# Nanobody mutations against UPF0147 protein Ta0600

The site on UPF0147 protein Ta0600 poses a mixed chemical problem. Its mostly helical surface sets a tyrosine and several aliphatic side chains among acidic and polar ones, so a binder has to cover nonpolar groups beside carboxylates that are costly to take out of water.

Target sequence: MVRVDQNLFNEVMYLLDELSQDITVPKNVRKVAQDSKAKLSQENESLDLRCATVLSMLDEMANDPNVPAHGRTDLYTIISKLEALSKS

Starting nanobody sequence: AVQLQASGGGFVQPGGSLRLSCAASGPTAGLLAVGWFRQAPGKEREFVSAINVFEDSTYYADSVKGRFTISRDNSKNTVYLQMNSLRAEDTATYYCARLRLLGADNYRNEAEYDVWGQGTQVTVSS

Predicted structure:
Amino acid sequence: MVRVDQNLFNEVMYLLDELSQDITVPKNVRKVAQDSKAKLSQENESLDLRCATVLSMLDEMANDPNVPAHGRTDLYTIISKLEALSKS
Amino acid sequence: AVQLQASGGGFVQPGGSLRLSCAASGPTAGLLAVGWFRQAPGKEREFVSAINVFEDSTYYADSVKGRFTISRDNSKNTVYLQMNSLRAEDTATYYCARLRLLGADNYRNEAEYDVWGQGTQVTVSS
């Protein structure tokens, strides 16, 4: 990953932080956002591996029928940005 | 929880300059989309300026356009508001806030900002 993608990484982290503090979504959605931030910050693993793990975590949450529509939309917004980060 | 802290206020004569700083306390992804608001005693809080680094955009209230400049230090997680040609009507407590990007579309509306902190006082007087 070249340095140009640092802005996209920072954007993903920004959006995850926003979701983790959003009291309008369930606690498990907020927790997966916080866990995703922690996983992406683990510099001992390659960015590709960290992105793949977080994509799996977010996709599983986005398929949970108990997640409200706006929370699901937010999850997909973040997933889209993360996919762009992993493929750049 | 993340809190933002504005600093750099002070007492200055009309026509003078001040530079305000916005820093985060606690864990944060960075100050990449930030707005400045101000509140004078007995008045409602009003929009001053905003920056969104992801879109490479800056915004200003008409009352400060041409006098204030918002910027970000590339090497630090800090947003600045350079205030030049200060006037008595700029006297206020200045706050910085983190702009919500999920679903947000109106940077002038303080409801679009999800993290606030203590402000810094700017007093412009002879």

All structures and outcomes here are computed, and none is confirmed by experiment. Numbering is sequential along each chain and follows no antibody scheme.

In the starting model, the nanobody's CDR1 and CDR2 loops lie against the stretch of target from Asn10 to Tyr14, while CDR3 covers Tyr14 through Leu19 and reaches Asp74 and Thr77. Each round makes one mutation in the template, meaning the best design so far, and is judged against it.

Round 1. According to the prediction, the variant with serine in place of Asp114 binds the target better than the template. This CDR3 aspartate sits near the target's Glu18, whereas serine makes no lasting contact, so relief of charge repulsion is the likely benefit. The binder's Arg98 also gains hydrogen bonds to the side chain and backbone of target Tyr14. Ser114 is carried forward.

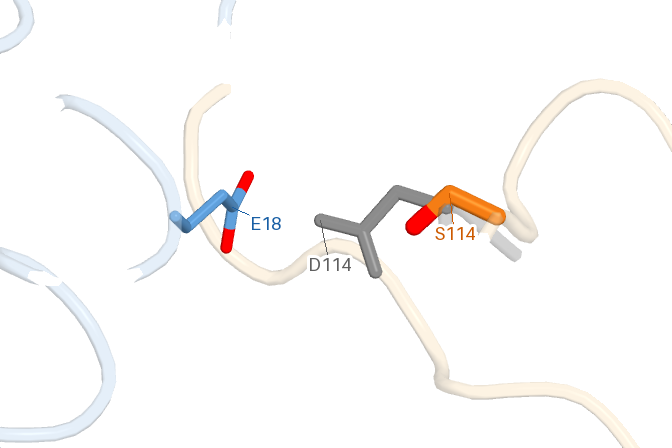
Serine (orange) in place of Asp114 (gray), with the target's Glu18 in blue. In every panel, a dashed line is a polar contact in that particular model; a bond that most other predictions lack is treated as absent in the text.

Round 2. Computed scoring places methionine in place of Leu101 far below the template. This CDR3 leucine rests against the target's Tyr14 and Leu15. Methionine keeps the Tyr14 contact and the backbone hydrogen bond to target Glu18 but loses Leu15. That loss alone may not explain the drop; a flexible, unbranched chain may also support the loop less well.

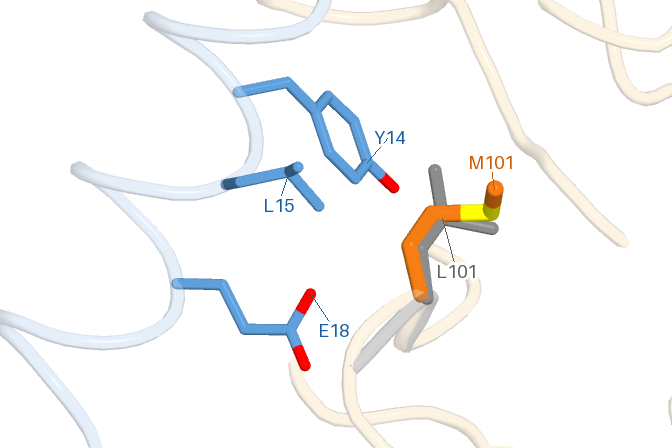
Methionine in place of Leu101, with target Tyr14, Leu15 and Glu18.

Round 3. What tryptophan in place of Phe54 produces is much weaker predicted binding. The phenylalanine, in CDR2, lies across the target's Asn10, Glu11 and Tyr14. With tryptophan the nanobody cannot be placed reliably, so the idea that the larger ring overfills this space is only an inference.

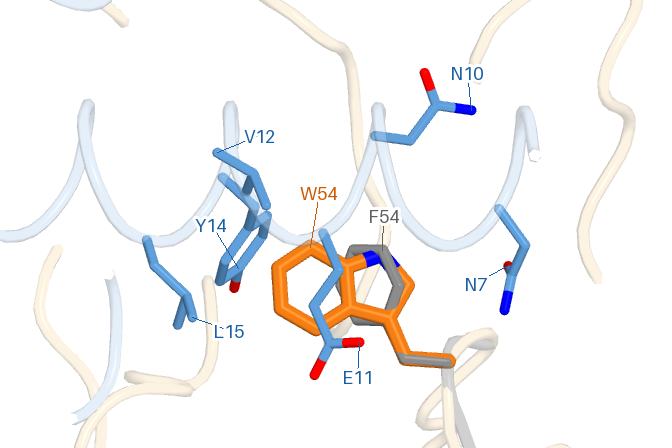
Tryptophan in place of Phe54, overlaid on the template's pose near target Asn10, Glu11 and Tyr14.

Round 4. The variant with serine in place of Arg100 is predicted to bind far worse than the template. This CDR3 arginine leans on the target's Glu18, and the variant has no dependable docked structure. Serine gives up both reach and positive charge, either of which could matter beside an acidic surface.

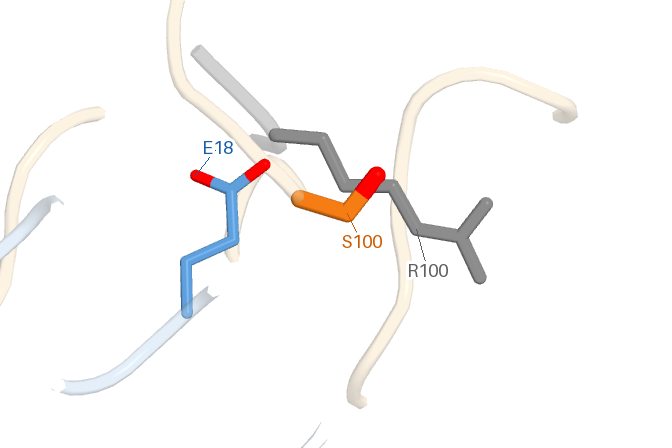
Serine in place of Arg100, overlaid on the template's pose beside target Glu18.

Round 5. With asparagine in place of Leu102, the computed ranking falls far below the template's. This CDR3 leucine nestles among the target's Leu15, Glu18, Leu19, Asp74, Thr77 and Ile78, and its backbone hydrogen-bonds to Glu18. The variant's position is uncertain, but a polar amide is probably a poor match for this partly hydrophobic patch.

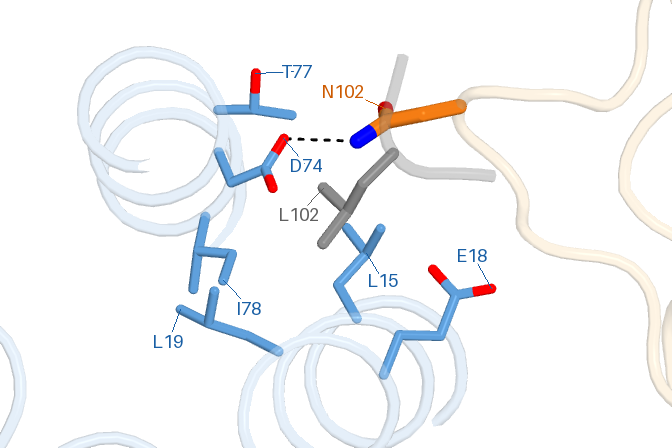
Asparagine in place of Leu102, with target Leu15, Glu18, Leu19, Asp74, Thr77 and Ile78.

Round 6. Phenylalanine in place of Leu101 produces much weaker modelled binding. Leucine fits against the target's Tyr14 and Leu15, while the aromatic variant yields no trustworthy arrangement. Both side chains are hydrophobic, which suggests that size and shape matter here.

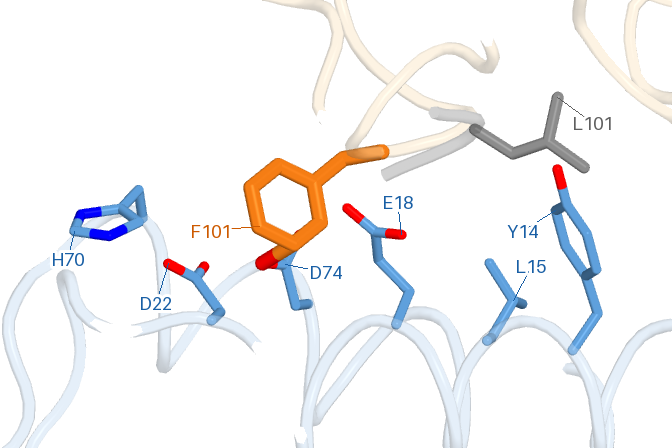
Phenylalanine in place of Leu101, with target residues including Tyr14, Leu15 and Glu18.

Round 7. According to the prediction, the variant with tyrosine in place of Arg100 binds far worse than the template. Whether tyrosine can take over the contact with target Glu18 is unclear, because the complex is poorly defined. Since a small and a large neutral residue both fall short, arginine's charge may be what counts.

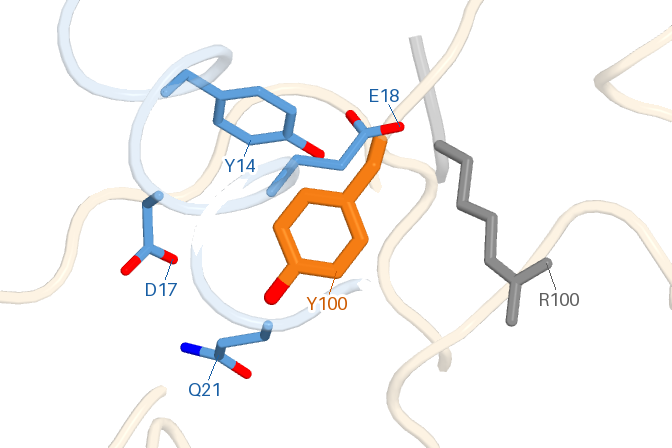
Tyrosine in place of Arg100, overlaid on the template's pose with target Tyr14, Asp17, Glu18 and Gln21.

Round 8. Computed scoring puts glycine in place of Ala33 far below the template. This CDR1 position keeps its backbone hydrogen bond to the target's Tyr14, but its packing against that residue disappears with the methyl group. The lost packing, perhaps along with a looser backbone, is the probable cause.

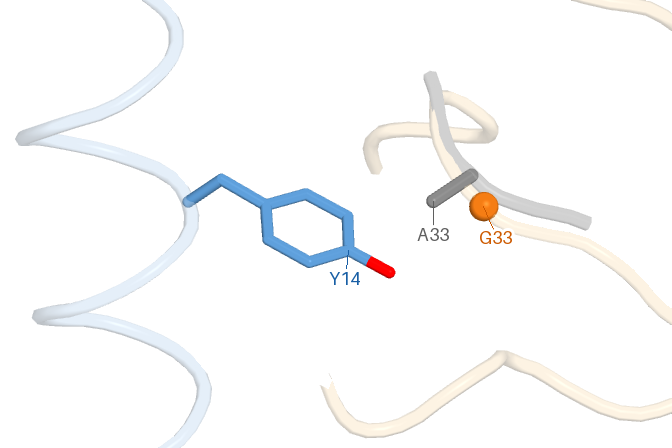
Glycine in place of Ala33, with target Tyr14.

Round 9. What glycine in place of Arg98 produces is much weaker predicted binding. From CDR3, the arginine lies along the target's Tyr14 and Asp17, hydrogen-bonding to the first and forming a salt bridge with the second. Glycine has no side chain for these jobs, which plausibly explains why the model finds no settled placement.

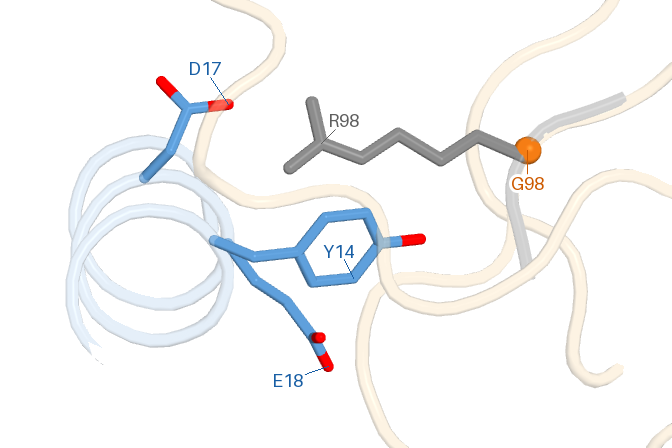
Glycine in place of Arg98, overlaid on the template's pose with target Tyr14, Asp17 and Glu18.

Round 10. The variant with glutamate in place of Phe54 is expected to bind far worse than the template. The ring that covers the target's Asn10, Glu11 and Tyr14 is gone, and no reliable complex emerges. Bringing a carboxylate near Glu11 may add repulsion to the loss of packing.

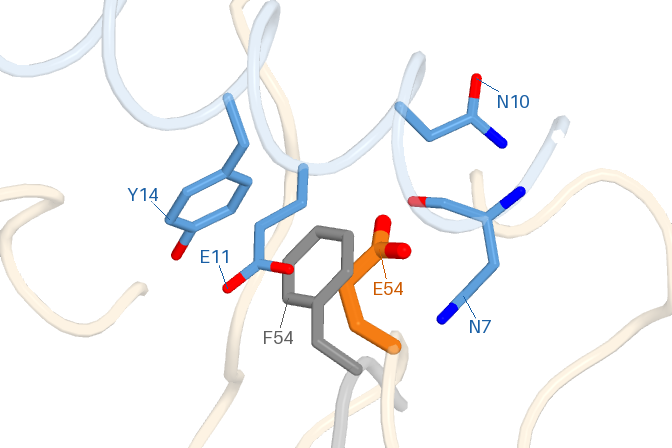
Glutamate in place of Phe54, overlaid on the template's pose with target Asn7, Asn10, Glu11 and Tyr14.

Round 11. The calculation ranks proline in place of Leu32 below the template. In the template this CDR1 leucine touches the target's Tyr14, and so does proline, so the contacts do not explain the decline. Proline's restricted backbone may suit the loop less well.

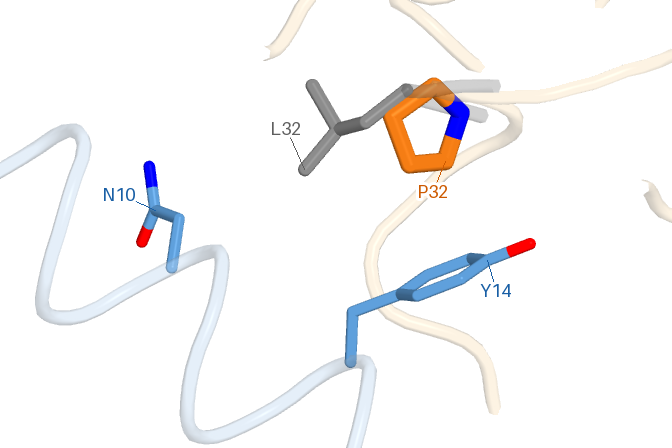
Proline in place of Leu32, with target Asn10 and Tyr14.

Round 12. Isoleucine in place of Leu32 gives much weaker predicted binding. Where leucine sits against the target's Tyr14, isoleucine only grazes it. The two are isomers, so the trouble may be branching next to the backbone, which could shift how CDR1 meets the tyrosine.

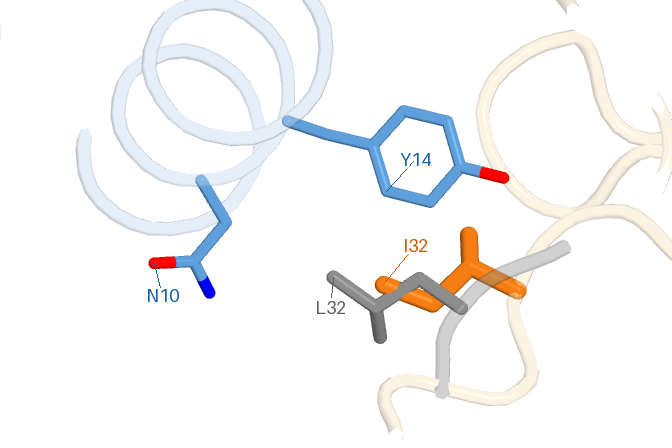
Isoleucine in place of Leu32, with target Asn10 and Tyr14.

Round 13. By the prediction, the variant with asparagine in place of Phe54 binds far worse than the template. Broad contact with the target's Asn10, Glu11 and Tyr14 shrinks to a faint brush with Glu11, and the binder's Ala33 loses its packing against Tyr14. The phenyl ring therefore seems to help seat CDR1 as well.

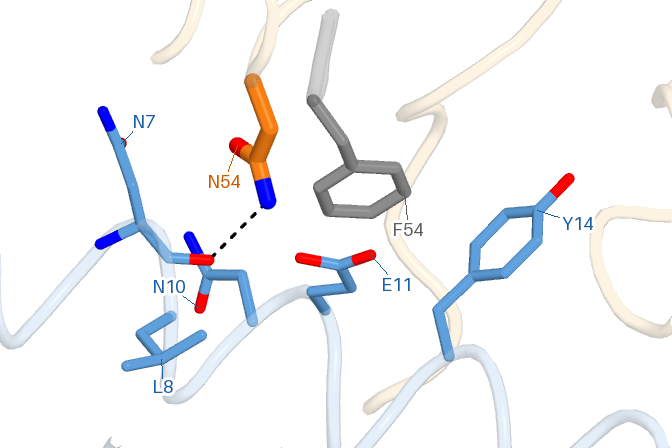
Asparagine in place of Phe54, with target residues including Asn10, Glu11 and Tyr14.

Round 14. Computed scoring leaves valine in place of Arg98 far below the template. Valine is short and nonpolar, unable to reproduce the hydrogen bonds to target Tyr14 or the salt bridge to Asp17, and the docking is left unresolved. Together with the glycine result, this points to a need for arginine's length and charged tip.

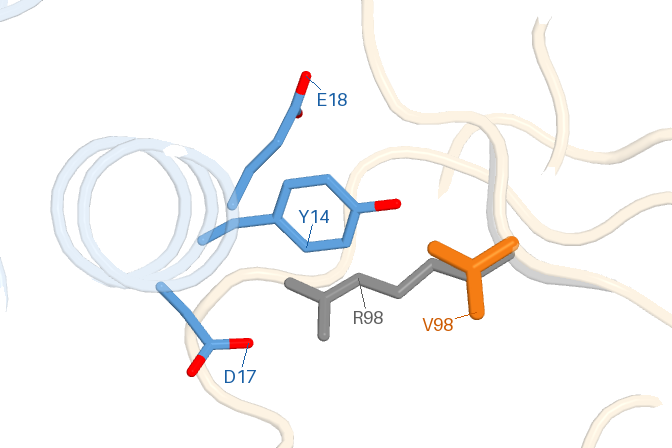
Valine in place of Arg98, overlaid on the template's pose with target Tyr14, Asp17 and Glu18.

Round 15. What tryptophan in place of Leu99 produces is tighter predicted binding. Either residue meets the target only through a backbone hydrogen bond to Tyr14, but the surrounding CDR3 contacts change. Arg98 gains packing and a salt bridge with target Glu18, and Arg100 pairs with target Asp22. Meanwhile Arg98 loses its bond to the Tyr14 backbone, and Leu101 gives up target Leu15 and its backbone bond to Glu18. The benefit appears indirect, perhaps through loop shape. Trp99 joins the template.

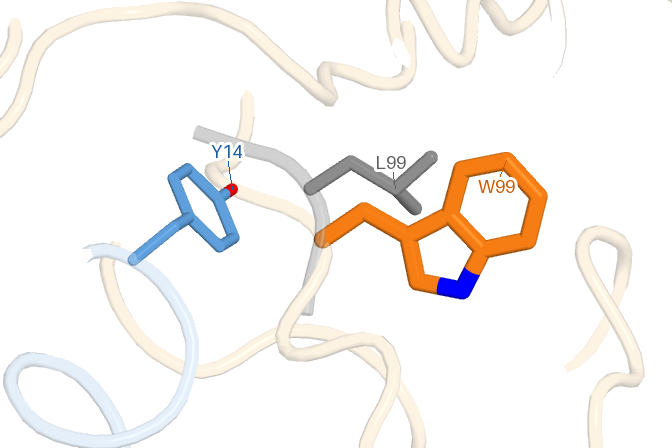
Tryptophan in place of Leu99, with target Tyr14.

Round 16. The variant with proline in place of Phe54 is predicted to bind far worse than the template. Phe54 now makes a backbone hydrogen bond to the target's Asn7 besides covering Asn10, Glu11 and Tyr14. The variant has no convincing fit, presumably because proline removes the aromatic face and constrains the CDR2 backbone.

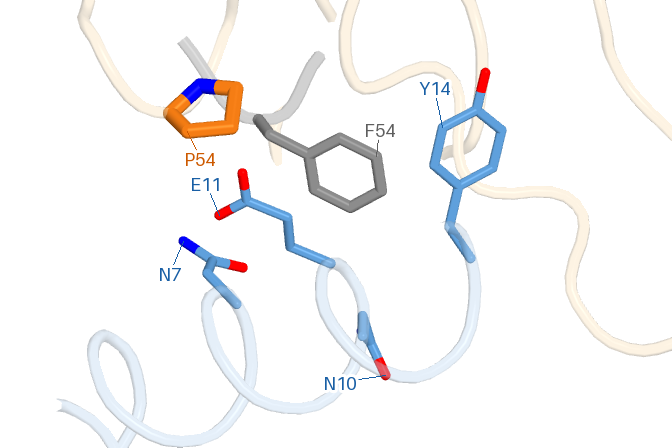
Proline in place of Phe54, with target Asn7, Asn10, Glu11 and Tyr14.

Round 17. The calculation sets leucine in place of Ala33 far below the template. Alanine meets the target's Tyr14 through both packing and a backbone hydrogen bond, whereas the leucine variant cannot be positioned with any certainty. Crowding is a likely reason, and with glycine also disfavored, the space seems sized for a methyl group.

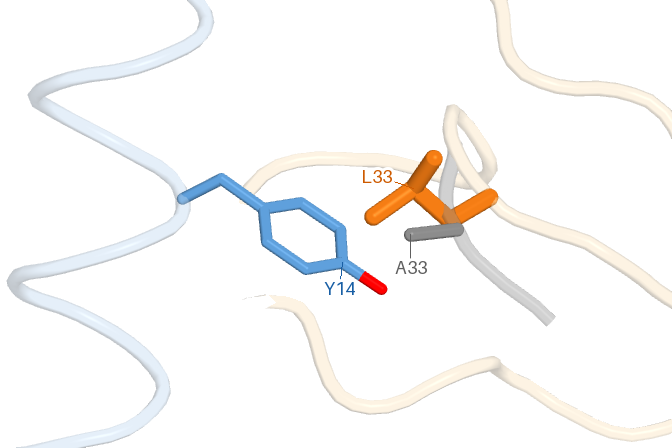
Leucine in place of Ala33, with target Tyr14.

Round 18. Aspartate in place of Leu32 yields tighter modelled binding. Both residues rest on the target's Tyr14, so the local contact does not account for the gain. In CDR3, Leu101 and Leu102 regain backbone hydrogen bonds to target Glu18, and Leu102 packs against it again. Arg98 lets go of Glu18, and Arg100 loses a salt bridge with target Asp74. The loops may simply sit better as a whole. Asp32 is carried forward.

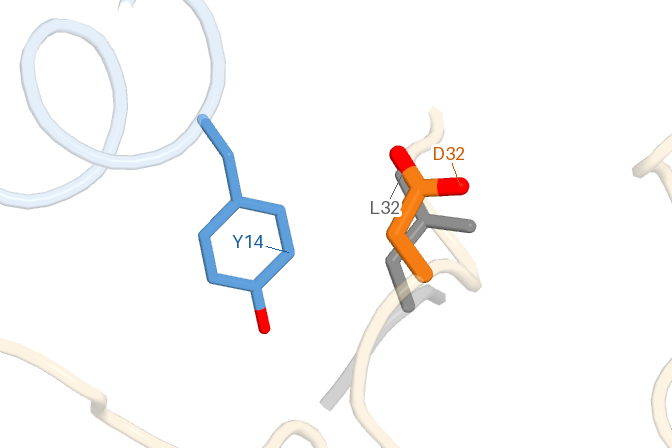
Aspartate in place of Leu32, with target Tyr14.

Round 19. According to the prediction, the variant with phenylalanine in place of Leu102 binds worse than the template. The ring keeps the target's Leu15, Asp74, Thr77 and Ile78 but loses Glu18 and Leu19, and the backbone bonds from binder positions 101 and 102 to Glu18 disappear. Arg98 pairs with Glu18 instead, while the binder's Glu55 comes near the like-charged target Glu11. The bulkier ring probably displaces the loop.

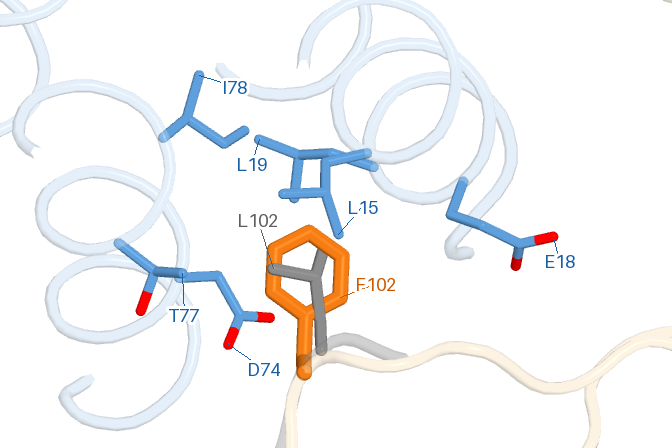
Phenylalanine in place of Leu102, with target Leu15, Glu18, Leu19, Asp74, Thr77 and Ile78.

The best design overall is that of round 18, which carries Asp32, Trp99 and Ser114. It is predicted to bind far better than the starting nanobody, and its interface is modelled with confidence.

Final nanobody sequence: AVQLQASGGGFVQPGGSLRLSCAASGPTAGLDAVGWFRQAPGKEREFVSAINVFEDSTYYADSVKGRFTISRDNSKNTVYLQMNSLRAEDTATYYCARWRLLGADNYRNEAEYSVWGQGTQVTVSS

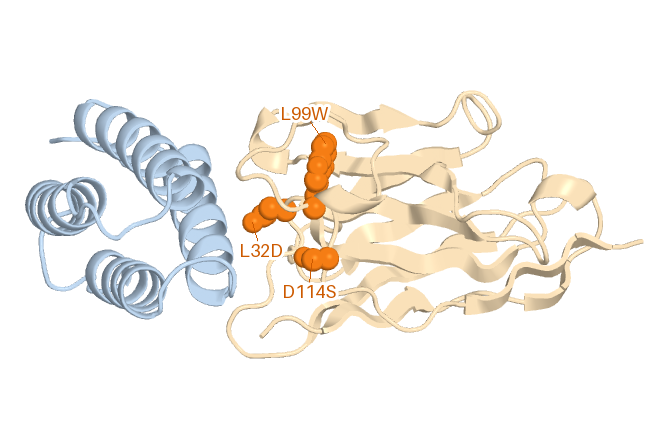
The final complex, with the target pale blue, the nanobody pale orange, and its Asp32, Trp99 and Ser114 side chains as orange spheres.

The predictions favor a binder that surrounds the target's Tyr14 with closely fitted side chains: alanine at 33, phenylalanine at 54, arginine at 98 and leucine at 101. Arg98 also pairs with target Asp17, the backbone at 101 and 102 hydrogen-bonds to target Glu18, and leucine at 102 suits the patch around target Leu15, Leu19 and Ile78. Arginine is preferred over serine or tyrosine at 100, although it has no steady contact in the final model.

The predicted gains lie around this core, with a small neutral residue at 114, tryptophan at 99 and aspartate at 32, the last two apparently acting through other residues' contacts. Negative charge is thus acceptable in some places, but appears best kept away from the target's Glu18 and Glu11. The predictions also argue against resizing Ala33, replacing Phe54 or either arginine, putting isoleucine or proline at 32, and trading the leucines at 101 and 102 for aromatic, unbranched or polar side chains.